The target was a peptidylprolyl isomerase from Paramormyrops kingsleyae.

Target sequence: DTVVLQDLALGEGRGVERGDSLEVSYTGYLLQNHVFDSTHGRGKPLRLRLGAGKAVKGLEEGILGLQKGGRRLLVVPPCLGYGSQGIPNLVPANSTLIFETSIGLESTSISILHFIHLLDAFIQSILW

Starting minibinder: MIEPVTIMIILTNYNIGRAERMIKDLEENLESEEDIKEIKQLRRELRILKRGRRILKRKLRKLEQ

The predicted pose of the binder on its target:
């Protein structure tokens, strides 16, 4: 199982690496658009050292290489999220998590046409 | 385990929202012929995304039977 990602905006500079200290902003969703957590609701980014286990494994894996100014969508399988236990009253067991993540102010967005090519290729693969 | 079709639906829904926001922003701040061309392109892309979503949802329903 791996994190699926889609870059929504590219930043600049070197991307984050394991061991970096950084501030990341995110909104976490369950399927059907239920927000279970958000740094925006708390008013400040999450400060973390990447690889230290402060965030769920899928979030830490998913932001590797994310640049300052970048924005990235992550789809996190349960084994890289909160697993079979979940979080009582907040995240059900075996939940797929969706994170919209960013570092700093967003820069140039990646075009939707790029995604459409991926979508078309995927649809062709499942029809035939 | 997440079905690949479900993953693609999630990504497609997000990009539909992106396209809709971009169109709204351009319409509210319309300044040039280039903006009009961009709106037309985004509307074509939005139609393609929505058609793709219908195909994916149909496939997902079949997989869940």
């Amino acid at each position: 199982d791996t994190v699926v990602l889609q870059d929504l905006a590219l930043g600049e500079g070197r991307g984050v690496e394991r061991g970096d200290s950084l501030e990341v902003s995110y909104t976490g969703y369950l399927l059907q658009n239920h927000v279970f957590d958000s740094t925006h609701g708390r008013g400040k980014p999450l400060r973390l050292r990447l690889g230290a286990g402060k965030a769920v494994k899928g979030l830490e894996e998913g932001i590797l290489g994310l640049q300052k100014g970048g924005r990235r969508l992550l789809v996190v399988p349960p084994c890289l999220g909160y697993g079979s236990q979940g979080i009582p009253n907040l995240v059900p067991a075996n939940s797929t998590l969706i994170f919209e993540t960013s570092i700093g102010l967003e820069s140039t967005s990646i075009s939707i046409l790029h995604f459409i090519h991926l979508l078309d290729a995927f649809i062709q693969s499942i029809l035939w | 385990m997440i079905e690949p079709v479900t993953i693609m639906i999630i990504l497609t829904n997000y990009n539909i929202g992106r396209a809709e926001r971009m169109i709204k922003d351009l319409e509210e701040n319309l300044e040039s012929e280039e903006d009009i061309k961009e709106i037309k392109q985004l509307r074509r892309e939005l139609r393609i995304l929505k058609r793709g979503r219908r195909i994916l949802k149909r496939k997902l329903r079949k997989l869940e039977q």

Every structure here was computed, and every change in binding reflects how a prediction model rated that variant's interface, not a measurement.

Our first candidate, Leu56Ile/Lys59Arg, changed the binder's second helix, where Leu56 rested against the target's Phe122 and Ile123, and Lys59 against its Ile126. Predicted affinity stayed about level, so the starting design remained the incumbent. Both new side chains kept the same partners, which suggests that this patch tolerated conservative substitutions.

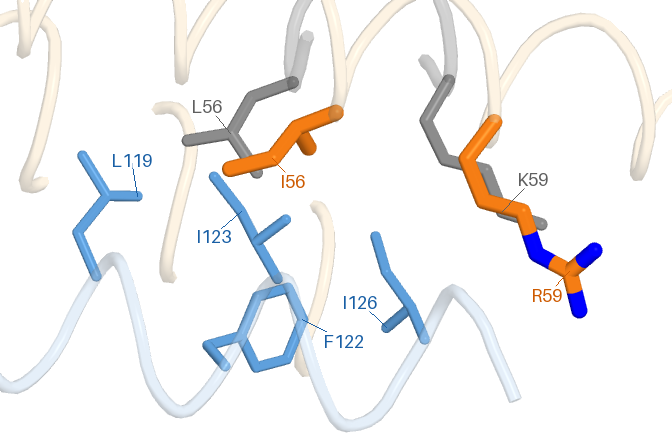
Leu56Ile/Lys59Arg, with old side chains in gray, new ones in orange, and target residues, including Phe122, Ile123 and Ile126, in blue. Dashes in these pictures mark polar contacts in a single prediction; the discussion ignores those that don't recur across predictions.

Next came Arg18Asn/Ile55Val. Arg18, in the binder's first helix, hydrogen-bonded to the backbone of target Ile110 and leaned on Ile112, while Ile55, in the second, touched target Ile123. This candidate ranked worse. Val55 still reached Ile123, but Asn18 lost the backbone bond and only grazed Ile112, and binder Asn15 lost its hydrogen bond to target Gln6. Asparagine was probably too short, although the valine may have contributed.

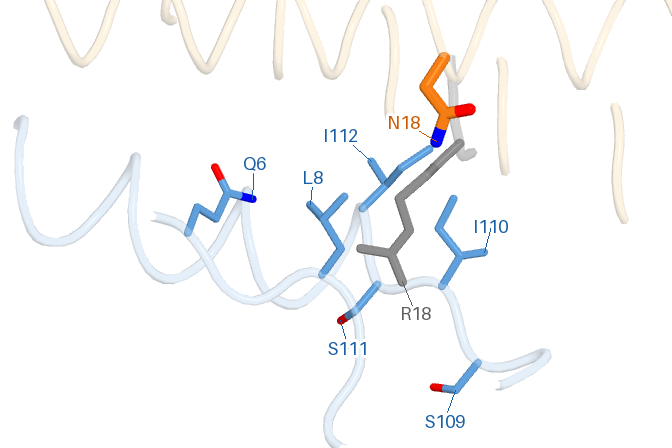
Arg18Asn beside the target's Gln6, Ile110 and Ile112.

Arg18Lys/Glu45Lys replaced the same arginine along with Glu45, a second-helix residue lying against target Ile112 and Ile116. The modelled interaction got weaker, and the binder could not be placed reliably. Lysine kept the charge at position 18, so perhaps arginine's branched hydrogen-bonding group mattered, or perhaps the charge reversal at 45 was the problem.

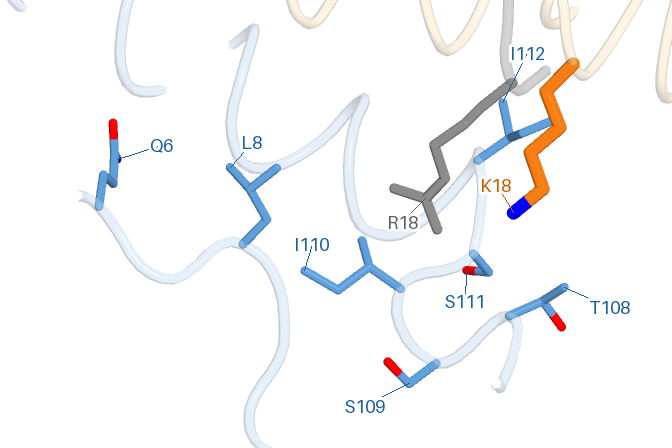
Arg18Lys near target Ser109, Ile110, Ser111 and Ile112.

Ile7Met/Tyr14Phe took us to where the first helix met the target's strands. Ile7 touched target Val4, and Tyr14 sat against target Leu8, Leu73 and Glu100, hydrogen-bonding to the glutamate. The pair was predicted to be harmless but brought no gain and was not kept. Met7 reached target Val75 as well as Val4, and Phe14 settled among target Tyr29, Leu73 and Ile98. Nonpolar packing may have made up for the missing hydrogen bond.

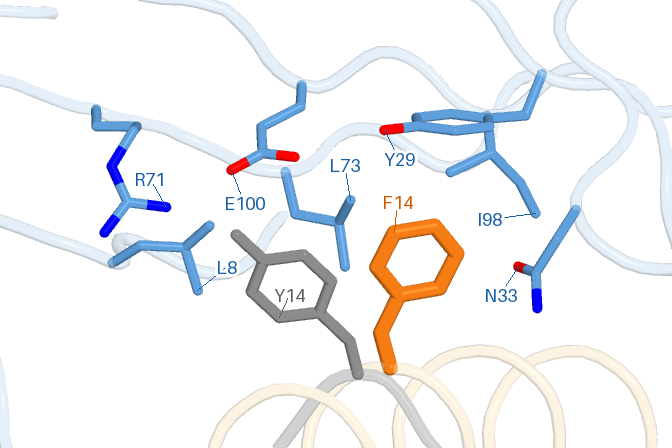
Tyr14Phe among target Tyr29, Leu73, Ile98 and Glu100.

In Ile2Val/Leu49Phe, each helix took a mutation. Ile2 had contacted target Pro77 and Thr96, and Leu49 had contacted Phe115 and Ile116 on the target's helix. Predicted affinity decreased sharply, leaving no trustworthy pose to inspect. A phenyl ring may have been too bulky between the helices, though trimming position 2 could also have cost packing.

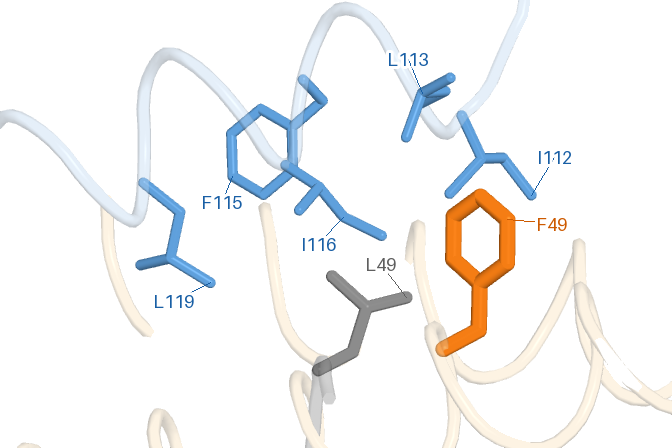
Leu49Phe laid onto the incumbent's pose, with target Phe115, Ile116 and Leu119.

Leu11Trp/Ala19Met enlarged two first-helix residues: Leu11, which lay against target Phe115, and Ala19, which just brushed target Ile112. The candidate ranked far worse, and its placement was uncertain. Crowding by the large tryptophan was one plausible cause, but its effect could not be separated from the methionine's.

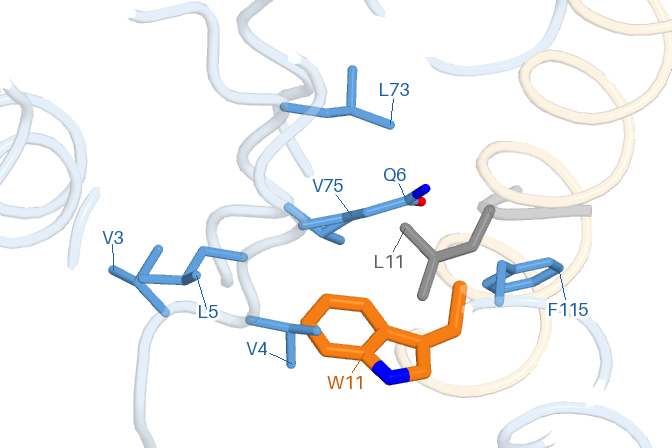
Leu11Trp superimposed on the incumbent's pose, near target Leu73, Val75 and Phe115.

Then came Arg18Ile/Gly52Leu, replacing the arginine bonded to target Ile110 and a second-helix glycine that scarcely met target Leu119 and Ile123. The modelled interaction became much weaker, with no dependable arrangement of the two chains. Isoleucine's side chain cannot donate a hydrogen bond, and every candidate without Arg18 had now fallen behind. That hinted at a role for arginine, though a second mutation had always come along.

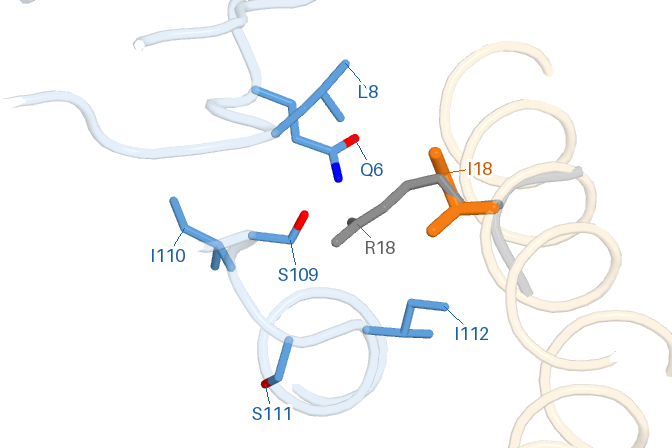
Arg18Ile placed on the incumbent's pose, beside target Ile110 and Ile112.

Leu11Tyr/Leu49Val altered two binder leucines that both touched target Phe115, with Leu49 also meeting Ile116. The combination was predicted to be harmful, and the pose was too uncertain to yield contacts. Tyrosine, like tryptophan, may have fitted position 11 poorly, while valine may have left a gap at 49.

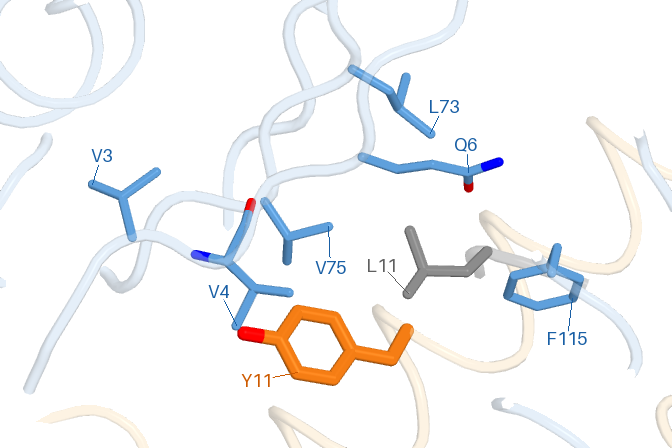
Leu11Tyr laid onto the incumbent's pose, with target Gln6, Leu73, Val75 and Phe115.

Tyr14Phe/Glu45Gln removed the hydroxyl bonded to target Glu100 and neutralized the binder glutamate resting on target Ile112 and Ile116. The ranking hardly moved, and the incumbent stayed. Phe14 contacted target Leu8, Tyr29, Leu73 and Glu100, and Gln45 kept both isoleucines. Apparently neither the hydroxyl at 14 nor the negative charge at 45 was essential.

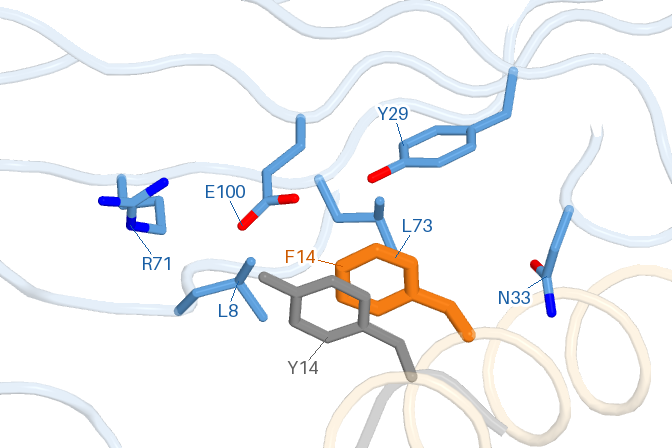
Tyr14Phe with target Leu8, Tyr29, Leu73 and Glu100.

Arg43Lys/Gly52Lys put two lysines into the second helix. Arg43 had no consistent partner on the target, and Gly52 only skimmed target Leu119 and Ile123. Predicted affinity decreased. Lys43 found no lasting contact either, while Lys52 formed a salt bridge with target Asp120, but the binder sat in a different pose. The new charge pair seemingly did not offset the cost of that rearrangement.

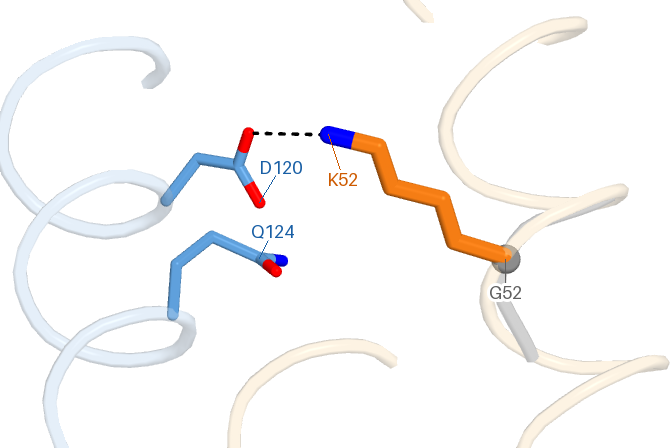
Gly52Lys with target Asp120 and Gln124, the old binder laid onto the new pose.

Leu11Ile/Asn15His changed positions one turn apart on the first helix. Both old residues touched target Phe115, and Asn15 also hydrogen-bonded to target Gln6. The modelled interaction got much stronger, and this candidate became the incumbent.

Ile11 kept Phe115 and added target Leu73 and Val75, bridging the target's helix and strands, while His15 preserved both of asparagine's contacts. Elsewhere, binder Asn13 gained a backbone hydrogen bond to target Asn33, and target Tyr29 gained packing from binder Tyr14 and a hydrogen bond from binder Arg21. Binder Ile2 and Tyr14 gave up packing against target Pro77 and Glu100, respectively. Isoleucine branches closer to the backbone than leucine and may have seated the helix more snugly, but the credit belonged to the pair.

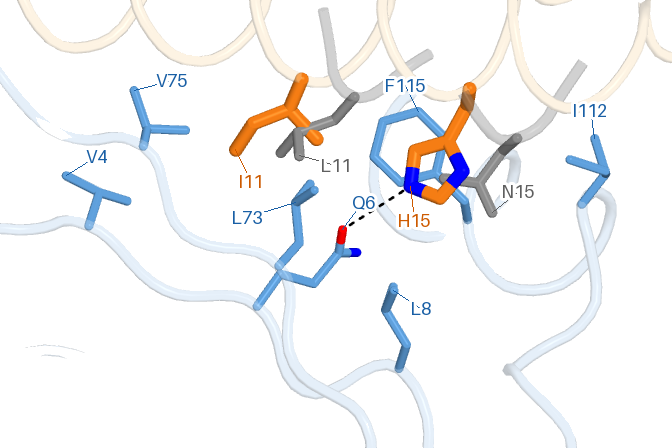
Leu11Ile/Asn15His among target Gln6, Leu73, Val75 and Phe115.

On that background came Pro4Ile/Gly52Lys. Pro4, near the start of the first helix, touched target Phe122, and Gly52 still made only glancing contact with target Leu119 and Ile123. Predicted affinity increased, and both mutations were carried forward. Ile4 kept Phe122, although binder Val5 lost it. Lys52 lay along target Leu119, Asp120 and Ile123 and formed a salt bridge with the aspartate. Lysine plausibly suited this spot because its hydrocarbon stem could cover nonpolar neighbors while its tip met the acid. Given its earlier showing, any benefit probably depended on the surrounding sequence and pose.

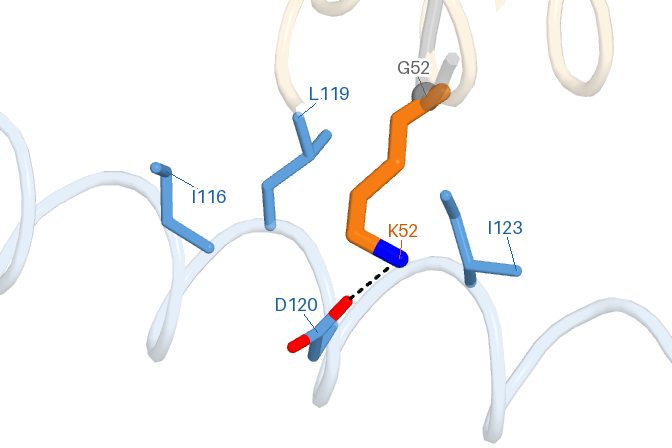
Gly52Lys beside target Ile116, Leu119, Asp120 and Ile123.

Ile4Leu/Leu49His followed. Ile4 was resting on target Phe122, and Leu49 on target Ile112, Phe115 and Ile116. This candidate was predicted to be very harmful. The binder shifted, leaving His49 without a stable partner and Leu4 just brushing target Ile126. Binder Met8 lost target Leu119 and Phe122, binder Ile11 lost Phe115, and binder Arg18 approached the like charge of target Arg71. A polar histidine in so oily a patch may have unseated the interface, though position 4 could have shared the blame.

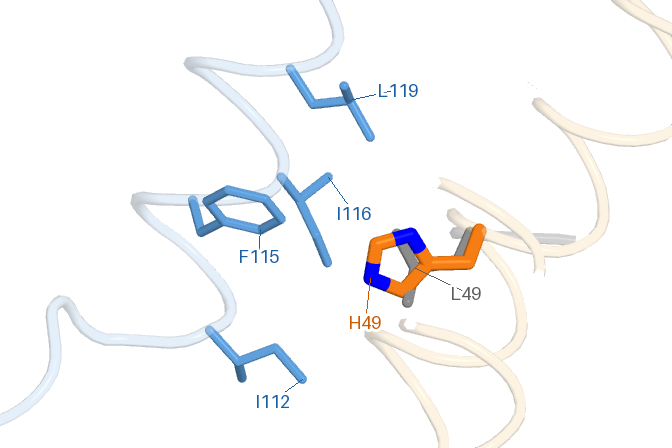
Leu49His with target Ile112, Phe115, Ile116 and Leu119.

With Tyr14His/Lys52Tyr, two residues facing target acids changed together. Tyr14 had hydrogen-bonded to target Glu100 and touched Tyr29 and Leu73, while Lys52 had paired with target Asp120 between Leu119 and Ile123. Predicted affinity fell steeply, and no reliable pose emerged. Tyrosine could not supply the salt bridge, and histidine offered a smaller, more polar ring, so either might have been responsible.

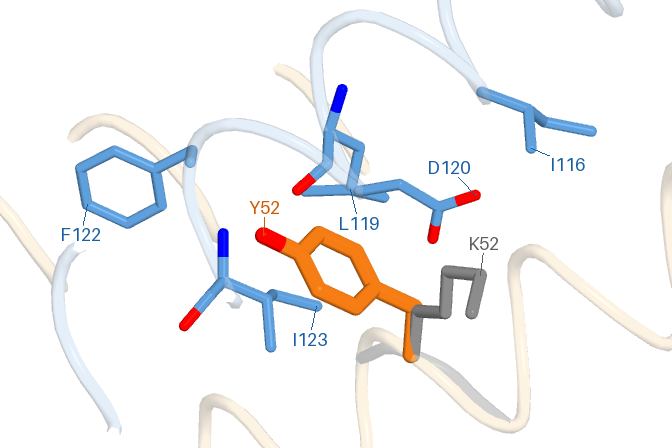
Lys52Tyr superimposed on the incumbent's pose, near target Leu119, Asp120 and Ile123.

His15Tyr/Lys52Gln/Arg54Lys replaced the histidine that met target Gln6 and Phe115, the lysine paired with target Asp120, and a second-helix arginine with no regular target contact. It ranked far worse than the incumbent. Tyr15 kept both partners and added target Ile112, and Lys54 remained unengaged. Gln52 still touched target Leu119 and Ile123, but traded the salt bridge for a hydrogen bond to the backbone of target Ile116. Binder Thr12 moved from target Phe115 to Leu119, and binder Arg18 and Ala19 lost Ile112. The missing charge pair was a likely cost, and the tyrosine may also have displaced its neighbors.

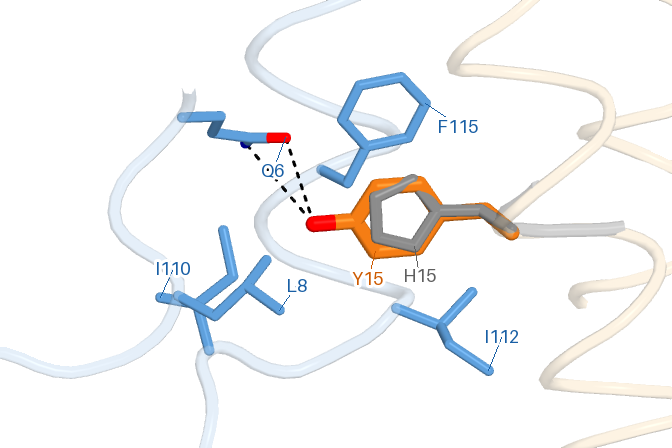
His15Tyr near target Gln6, Ile112 and Phe115.

Ile10Leu/Ile11Gln changed adjacent first-helix residues. Ile10 had nestled against target Leu31, Val75 and Ile98, and Ile11 against target Leu73, Val75 and Phe115. The modelled interaction weakened greatly. In a shifted pose, Leu10 touched only target Tyr29, while Gln11 met target Leu8, Leu73 and Phe115. Binder Val5 regained target Phe122, but binder Ile7, Asn13 and Tyr14 lost target Val4, Asn33 and Tyr29, respectively. Changing both shape and polarity probably spoiled the fit against the hydrophobic strands.

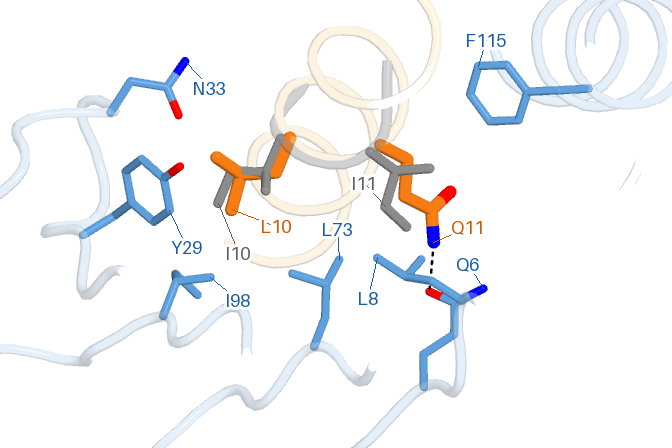
Ile10Leu/Ile11Gln with target Leu8, Tyr29, Leu73 and Phe115, the old binder laid onto the new pose.

Ile4Pro/Asp25Ser/Lys57Glu restored proline where Ile4 touched target Phe122, and changed Asp25 in the first helix and Lys57 in the second, neither of which held a steady target contact. The trio was predicted to be helpful and became the incumbent. Pro4 kept Phe122 and binder Val5 regained it, while binder Arg18 lost its packing against target Ile112. Ser25 and Glu57 found no stable partners. These contacts did not clearly explain the gain. Proline often fits a helix's first turn, and the altered surface charges may have acted indirectly.

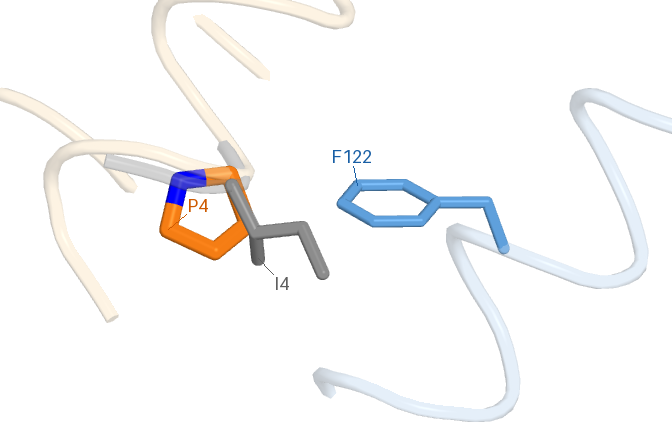
Ile4Pro beside target Phe122.

That candidate was the best overall and ranked far better than the start. It carried Leu11Ile/Asn15His/Asp25Ser/Gly52Lys/Lys57Glu, with position 4 back at its original proline.

Final sequence: MIEPVTIMIIITNYHIGRAERMIKSLEENLESEEDIKEIKQLRRELRILKRKRRILERKLRKLEQ

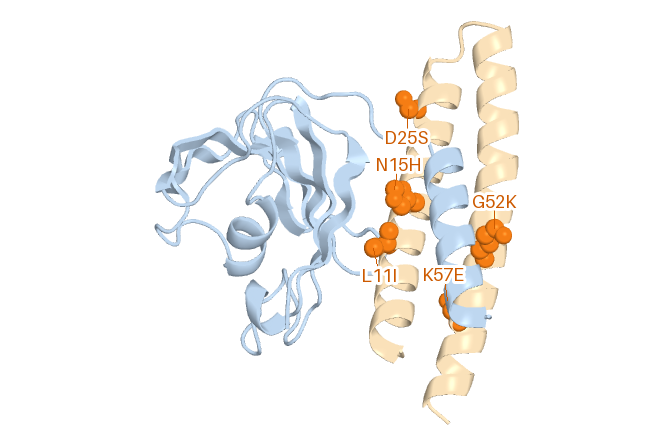
The final complex, with the target pale blue, the binder pale orange, and side chains that differ from the start as orange spheres.

So what did this target want? The predictions favored a closely fitted hydrophobic face spanning its strands and helix. Binder Ile10 and Ile11 covered target Leu31, Leu73, Val75, Ile98 and Phe115, while binder Pro4, Val5, Met8, Leu49 and Leu56 lined the target's helix from Ile112 to Ile123. Position 14 accepted tyrosine or phenylalanine, and positions 7, 45, 56 and 59 tolerated conservative changes.

Around that face, the predictions favored polar side chains with the reach to meet a partner: binder His15 at target Gln6, binder Arg18 at the backbone of target Ile110, and, once Ile11 and His15 were present, binder Lys52 at target Asp120.

They disfavored candidates with large aromatics or glutamine at 11, leucine at 10, histidine at 14, tyrosine at 15, lysine at 45, or the tested replacements for Arg18, Leu49 and Lys52. Because mutations always came in groups, each of those warnings remained an inference. Above all, the predictions favored adding polar contacts while keeping the hydrophobic face seated.